An arginine flanked by an asparagine and a phenylalanine projects from a helix of the target, a Schlafen AlbA-2 domain-containing protein from Thermoplasmata. A 92-residue minibinder lies against this site with its second and third helices. The structures here are computed, so every effect on binding is a prediction, not a measurement.

Target: MDFGSENETRGFVSGMDELDAAVKMMTAMLNRFNKAEIYIGVGKDGKILDREFSEEDVSKVSERMGELINHMPQTAVSLERTEDGKGYIRISATGFETPYSFGSWFYVRRYRYVDRGGSKSVEWVENLTCGMKRHRSFSPVKRIILYSDTGTL

Starting binder and first lead: SLREEIEEELEELKEALEEAKEEYEEWKKRNKNPDEQELVENYIYVAEESIEEAEELMEHFDVEEPEVKRFIYNILRFIERLLEHAFEALRQ

Computed backbone of the complex, before any changes:
């Protein structure tokens, strides 16, 4: 089964060991687009992975979201299966009561524009999740920490 | 024009941001809880960074493109909510 490509409101993580990254990505999507669709058990190429999931995992996703974010959006978390019986977990969220924090940080989705032969456009080249610091710095050099969608930088 | 409408809203948000910064400095005199200070300061800081992001997009992209327009308005709403939370905290 092919889930297509990641975009500004659709994200893929490989398994439950990336649950925190999935929740972070969800908050970033909500903060910019008010909606998110996250698939656990799907590779970055949009192909389902052969992972085992249970209803206990669904409960863990819901519980972990409540531990990590400042307040809950409208969510649906479900264990779903492809026609050939491979499982994945789908997180669907809608939220207009921004900001949504992840731990002590605020994360957002950003465009990265692409300059192709002197032409500029707004494109979603990478699904970037940016952390904005809760630091009391008024330094003239402001830092925005840019992450890949997996949260590894 | 759409550009002018967005620029007017950004100017209003900048004015609100400066008001929040001023109120934060007075509020800090009466609230010495470092966690509460950090939270309010973070609302203000993230709002300021988000205004700068919106301005950068306005400089480089055509706001009449639907994708750009949607993204900028979502940033504006995010800023508005951040400042609402900051002012709610500052009223204590």
């Amino acid at each position: 089964m092919d889930f297509g490509s990641e975009n500004e409101t659709r994200g893929f993580v490989s398994g439950m060991d990336e649950l925190d990254a999935a929740v972070k990505m969800m908050t970033a999507m909500l903060n910019r687009f008010n909606k998110a669709e996250i698939y656990i058990g799907v590779g970055k190429d949009g192909k389902i992975l052969d992972r085992e999931f249970s209803e206990e995992d669904v409960s863990k996703v819901s519980e972990r979201m409540g531990e990590l974010i400042n307040h809950m959006p409208q969510t649906a978390v479900s264990l779903e299966r492809t026609e050939d019986g491979k499982g994945y977990i789908r997180i669907s969220a809608t939220g207009f009561e921004t900001p949504y924090s992840f731990g002590s940080w605020f994360y957002v989705r950003r465009y990265r524009y692409v300059d192709r032969g002197g032409s500029k456009s707004v494109e979603w080249v990478e699904n970037l999740t940016c952390g904005m610091k809760r630091h009391r710095s008024f330094s003239p050099v402001k830092r925005i920490i840019l992450y890949s969608d997996t949260g590894t930088l | 024009s759409l550009r002018e409408e967005i620029e007017e809203e950004l100017e209003e948000l900048k004015e609100a941001l400066e008001e929040a910064k001023e109120e934060y400095e007075e509020w800090k005199k009466r609230n010495k809880n470092p966690d509460e200070q950090e939270l309010v300061e973070n609302y203000i800081y993230v709002a300021e960074e988000s205004i700068e992001e919106a301005e950068e997009l306005m400089e480089h992209f055509d706001v009449e493109e639907p994708e750009v327009k949607r993204f900028i308005y979502n940033i504006l709403r995010f800023i508005e909510r951040l400042l609402e939370h900051a002012f709610e905290a500052l009223r204590q």

Problem 1. Binder R81, on helix 3, forms a salt bridge with target E97 and touches T98 and P99. What does R81S do?

Solution. Predicted binding is essentially unchanged, and the current lead stays. The binder shifts and serine hydrogen-bonds to the target's T98 backbone, perhaps offsetting the lost bridge.

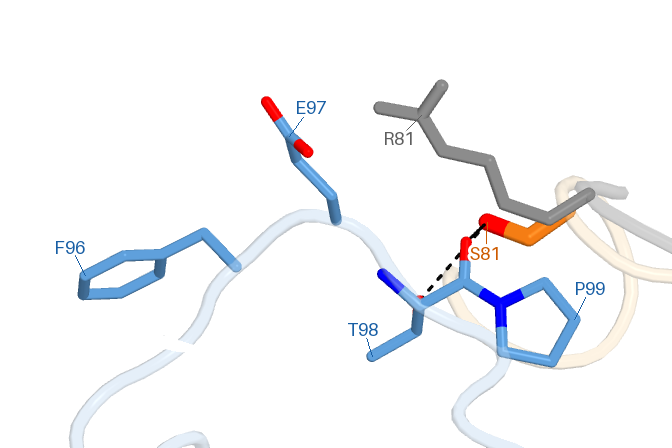
R81S near target E97, T98 and P99, with the old side chain gray, the new one orange and target residues blue. In every panel, a dashed line is a polar contact in that particular model; the description keeps to bonds found in a majority of the models.

Problem 2. Binder F71, on helix 3, rests against target R32, F33 and Y111. How does F71D fare?

Solution. It scores below the current lead. The binder cannot be placed reliably, suggesting that a charge near R32 cannot replace aromatic packing.

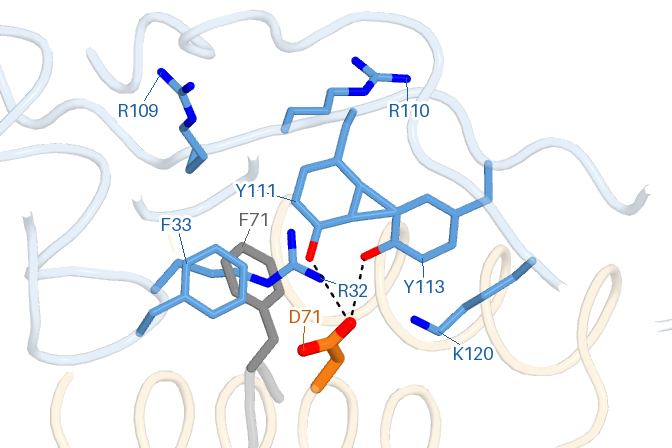
F71D with target R32, F33 and Y111.

Problem 3. Binder F78, also on helix 3, nestles among target N31, R32, P99 and V108. What follows from F78Q?

Solution. The predicted effect is negative. The docking becomes uncertain, probably because a polar amide suits the proline and valine poorly.

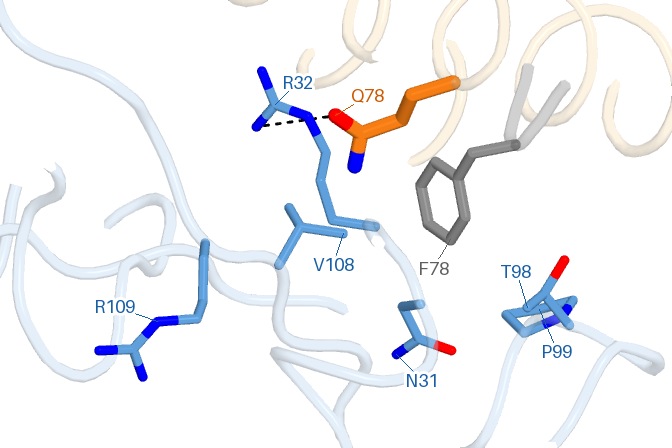
F78Q among target N31, R32, P99 and V108.

Problem 4. What happens when F78L puts leucine in that same patch?

Solution. Predicted binding is reduced. No dependable arrangement emerges, so hydrophobicity alone seems insufficient; the ring's size and flatness may matter.

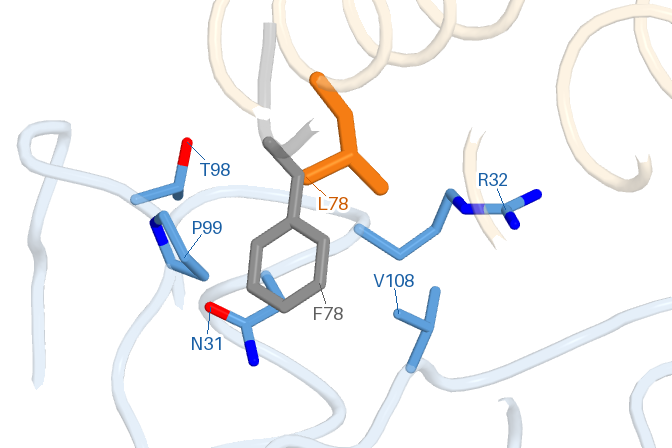
F78L among target N31, R32, P99 and V108.

Problem 5. Binder E53, on helix 2, forms salt bridges with target R32 and R110. What does E53Y do?

Solution. It is predicted to be severely damaging. The binder's placement is unresolved, plausibly because tyrosine cannot balance the arginines' charge.

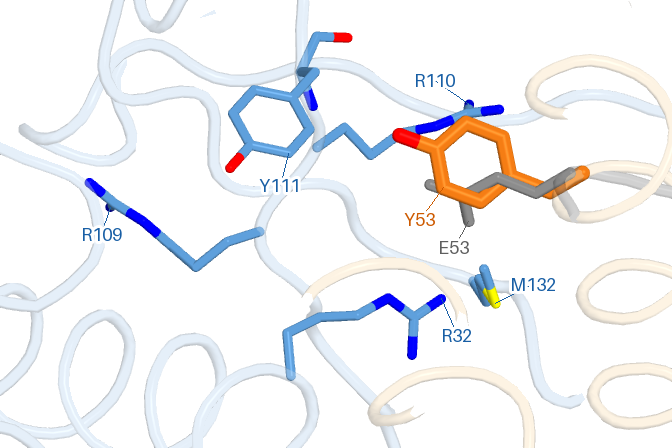
E53Y laid onto the earlier pose, near target R32 and R110.

Problem 6. How does a small hydroxyl, E53S, fare beside those arginines?

Solution. It is predicted to be harmful. The pose is again doubtful; serine can hydrogen-bond, but likely lacks the necessary reach and charge.

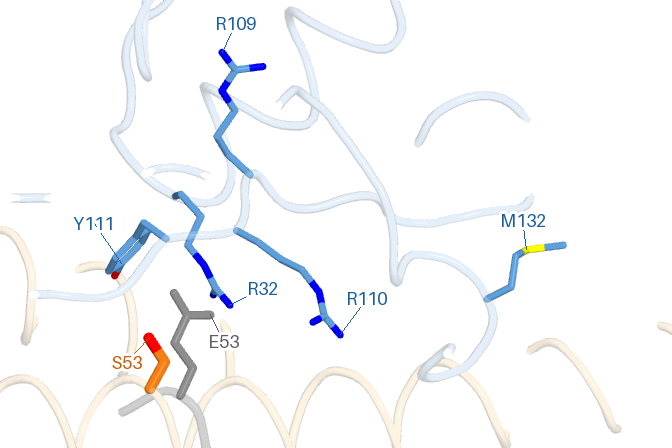
E53S near target R32, R110 and Y111.

Problem 7. E53A swaps the same salt-bridging side chain for a methyl group. What results?

Solution. It scores far below the current lead, with no trustworthy pose. Large and small neutral replacements all lose, pointing to the carboxylate as the useful feature.

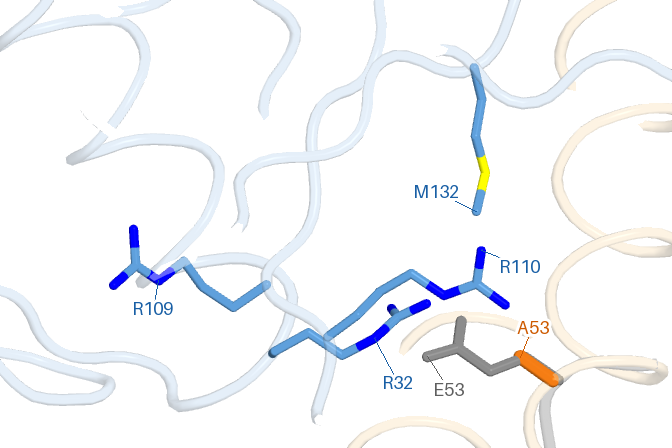
E53A laid onto the earlier pose, near target R32 and R110.

Problem 8. Binder E41, on helix 2, touches target F138. What does the charge reversal E41K do?

Solution. It is predicted to be tolerated, but is not kept. The binder moves and lysine finds no lasting partner, suggesting a peripheral position.

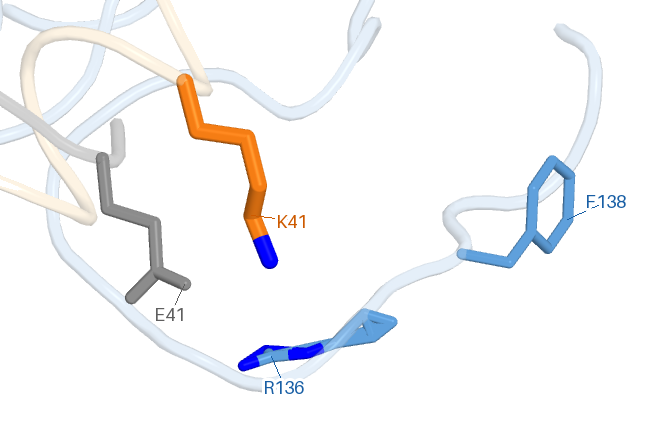
E41K near target R136 and F138.

Problem 9. Binder F71 meets target R32, F33 and Y111. How does F71E, with a longer acid than aspartate, compare?

Solution. Predicted binding is reduced relative to the current lead. The complex is poorly defined, and the similar result with both acids suggests this patch prefers a nonpolar partner.

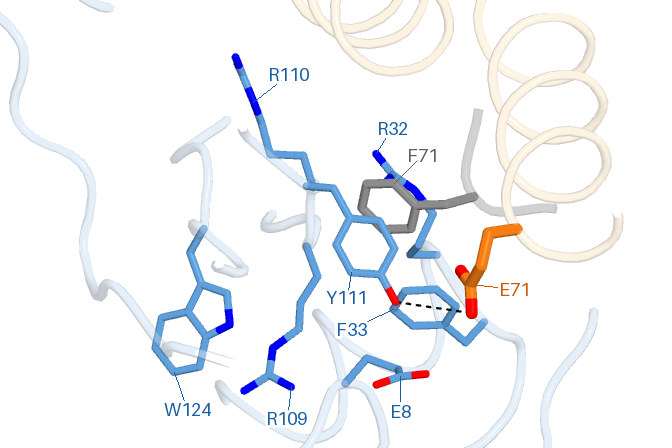
F71E with target R32, F33 and Y111.

Problem 10. Binder S50, on helix 2, grazes target R32 and M132. What about S50P?

Solution. The predicted effect is negative. No clear binding mode remains, possibly because proline distorts the helix carrying binder E53.

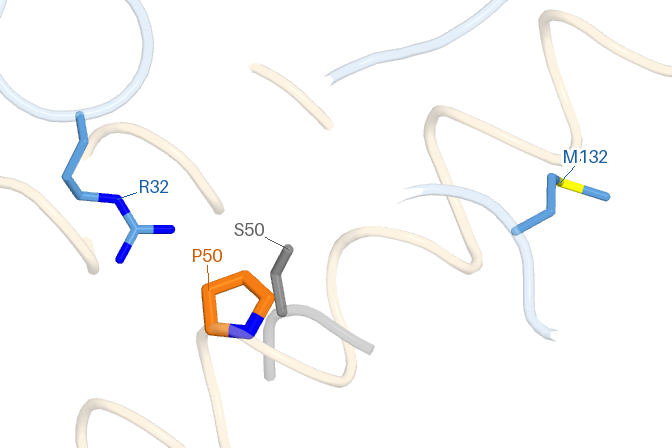
S50P near target R32 and M132.

Problem 11. Binder Y43, on helix 2, leans on target F106. What does Y43A do?

Solution. Predicted binding is improved, and this becomes the current lead. Alanine still touches target F106, whose backbone gains a hydrogen bond from binder N42 as the pose shifts. Removing bulk may let the helix settle closer.

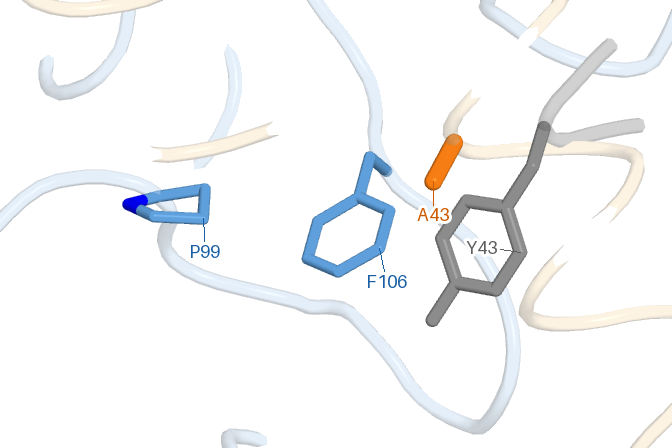
Y43A near target P99 and F106.

Problem 12. Binder L39, on helix 2, contacts target F106, while binder F61, in a loop, contacts target Y113 and V122. What do L39M and F61L do together?

Solution. The pair is predicted to be advantageous, and both are kept. Methionine only brushes target S104 and F106, leucine has no consistent contact, and binder E56 gains a hydrogen bond to the target's Y113 backbone. The accompanying repositioning may explain the gain, but neither substitution can be credited alone.

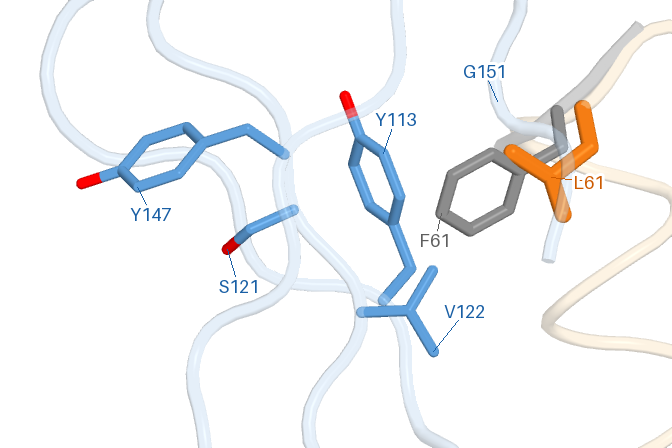
F61L near target Y113, S121 and V122.

Problem 13. Binder H85, on helix 3, now touches target F106. How does H85F fare?

Solution. It scores above the current lead and replaces it. Phenylalanine contacts target P99 as well as F106, likely suiting this nonpolar surface better. In the shifted pose, binder E38 hydrogen-bonds to target S104 and binder M39 settles against target F106. The bonds gained in trials 11 and 12 disappear, as does binder E41's contact with target M132.

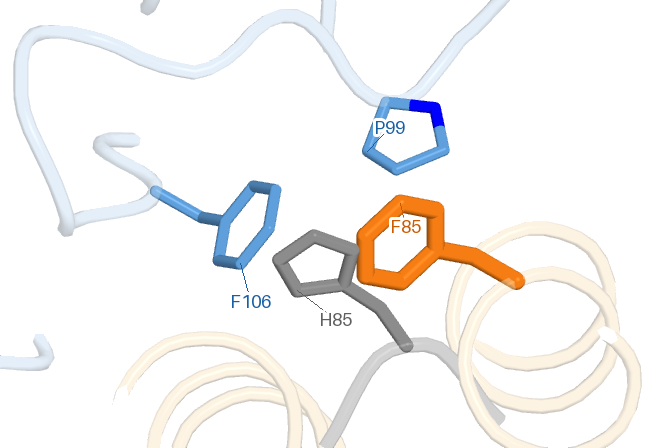
H85F beside target P99 and F106.

Problem 14. Binder Y45, on helix 2, lies against target W105, C130, G131 and K133. What follows from Y45E?

Solution. It is predicted to be harmful. Glutamate touches target R134 instead, and binder E38 loses its bond to target S104. Binder I75 gains contact with target Y111, apparently too little to replace the ring's broad packing.

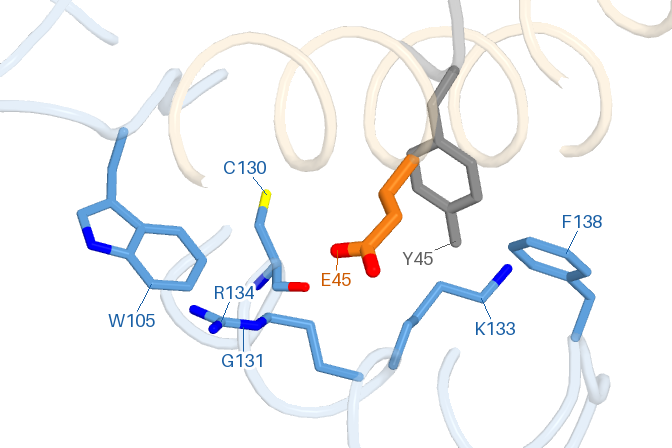
Y45E with target W105, C130, K133 and R134.

Problem 15. Binder N74, on helix 3, now only skims target R32 and F33. What does N74L do?

Solution. It is predicted to be harmless, but is not adopted. Leucine meets target F33, while the shifted binder loses contacts with target C130 and Y111 and the hydrogen bond from its S50 to target R32. These changes may cancel.

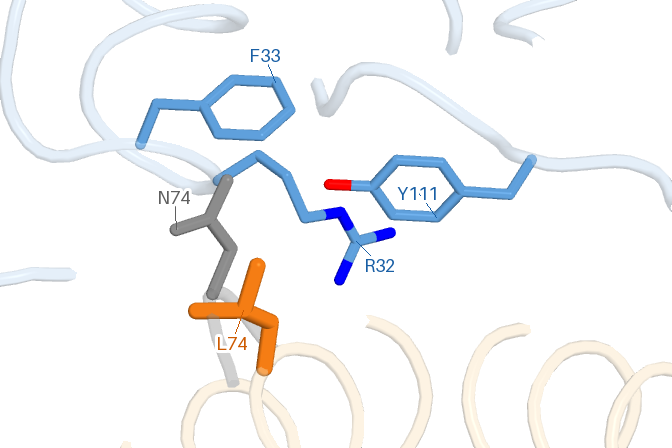
N74L near target R32, F33 and Y111.

Problem 16. In the current lead, binder loop residue L61 touches target Y113. How does L61Y fare?

Solution. Predicted binding is reduced. Tyrosine also reaches target V122, binder F71 meets target R32, and binder N42 switches its backbone partner from target S104 to F106. Binder E38 loses S104 too, so bulk here may pull helix 2 from a better position.

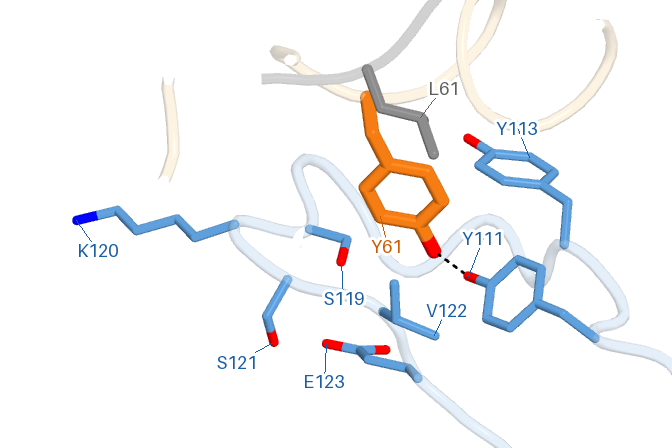
L61Y near target Y113 and V122.

Problem 17. Binder V68, on helix 3, lightly contacts target L146. What does V68D do?

Solution. The predicted effect is negative. Aspartate finds no stable partner, and binder E38 and N42 leave target S104, with N42 bonding to the target's F106 backbone instead. A charge near leucine may be unfavorable, though local contacts do not explain the distant changes.

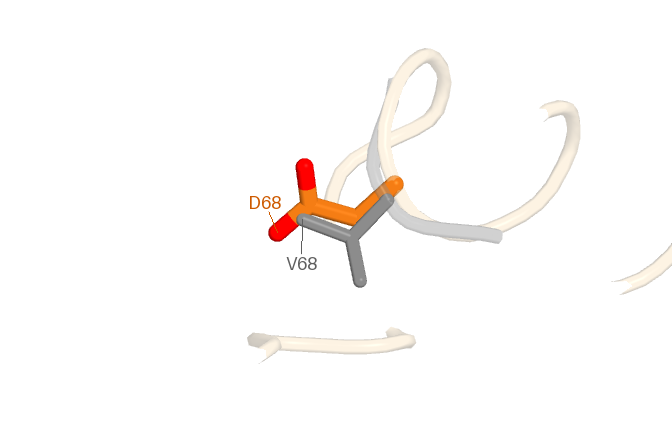
V68D, with the old binder laid onto the new pose and no target residue close enough to draw.

The best design comes from trial 13 and carries L39M, Y43A, F61L and H85F. Its predicted binding is far better than the starting binder's, and its interface is modeled with confidence.

Final binder: SLREEIEEELEELKEALEEAKEEYEEWKKRNKNPDEQEMVENAIYVAEESIEEAEELMEHLDVEEPEVKRFIYNILRFIERLLEFAFEALRQ

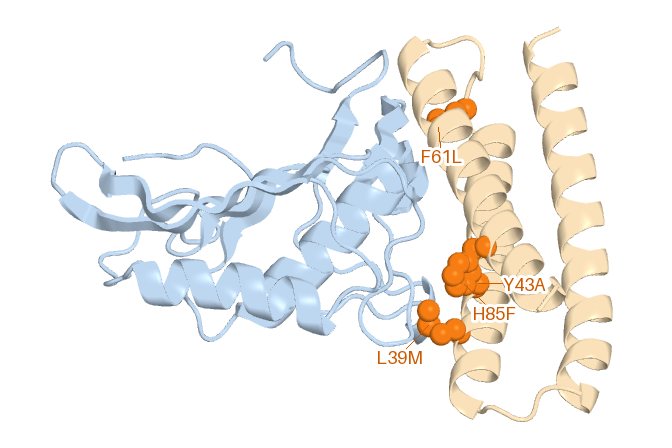
The final complex, with the target pale blue, the binder pale orange and the substituted side chains as orange spheres.

The predictions favor an acid at binder position 53, facing target R32 and R110, and aromatic rings on the surrounding surfaces: binder F71 against target Y111, F78 between target R32 and P99, and Y45 against target W105. Around target F106, they favor a small side chain at binder position 43 and phenylalanine at 85. Binder M39 and L61 are supported as a pair, and hydrogen bonds from binder E38 and N42 to target S104 accompany the best design.

Binder positions 41, 74 and 81 tolerate the substitutions tried. The predictions argue against neutralizing 53, removing the ring at 78, placing acids at 45, 68 or 71, and introducing proline at 50 or tyrosine at 61.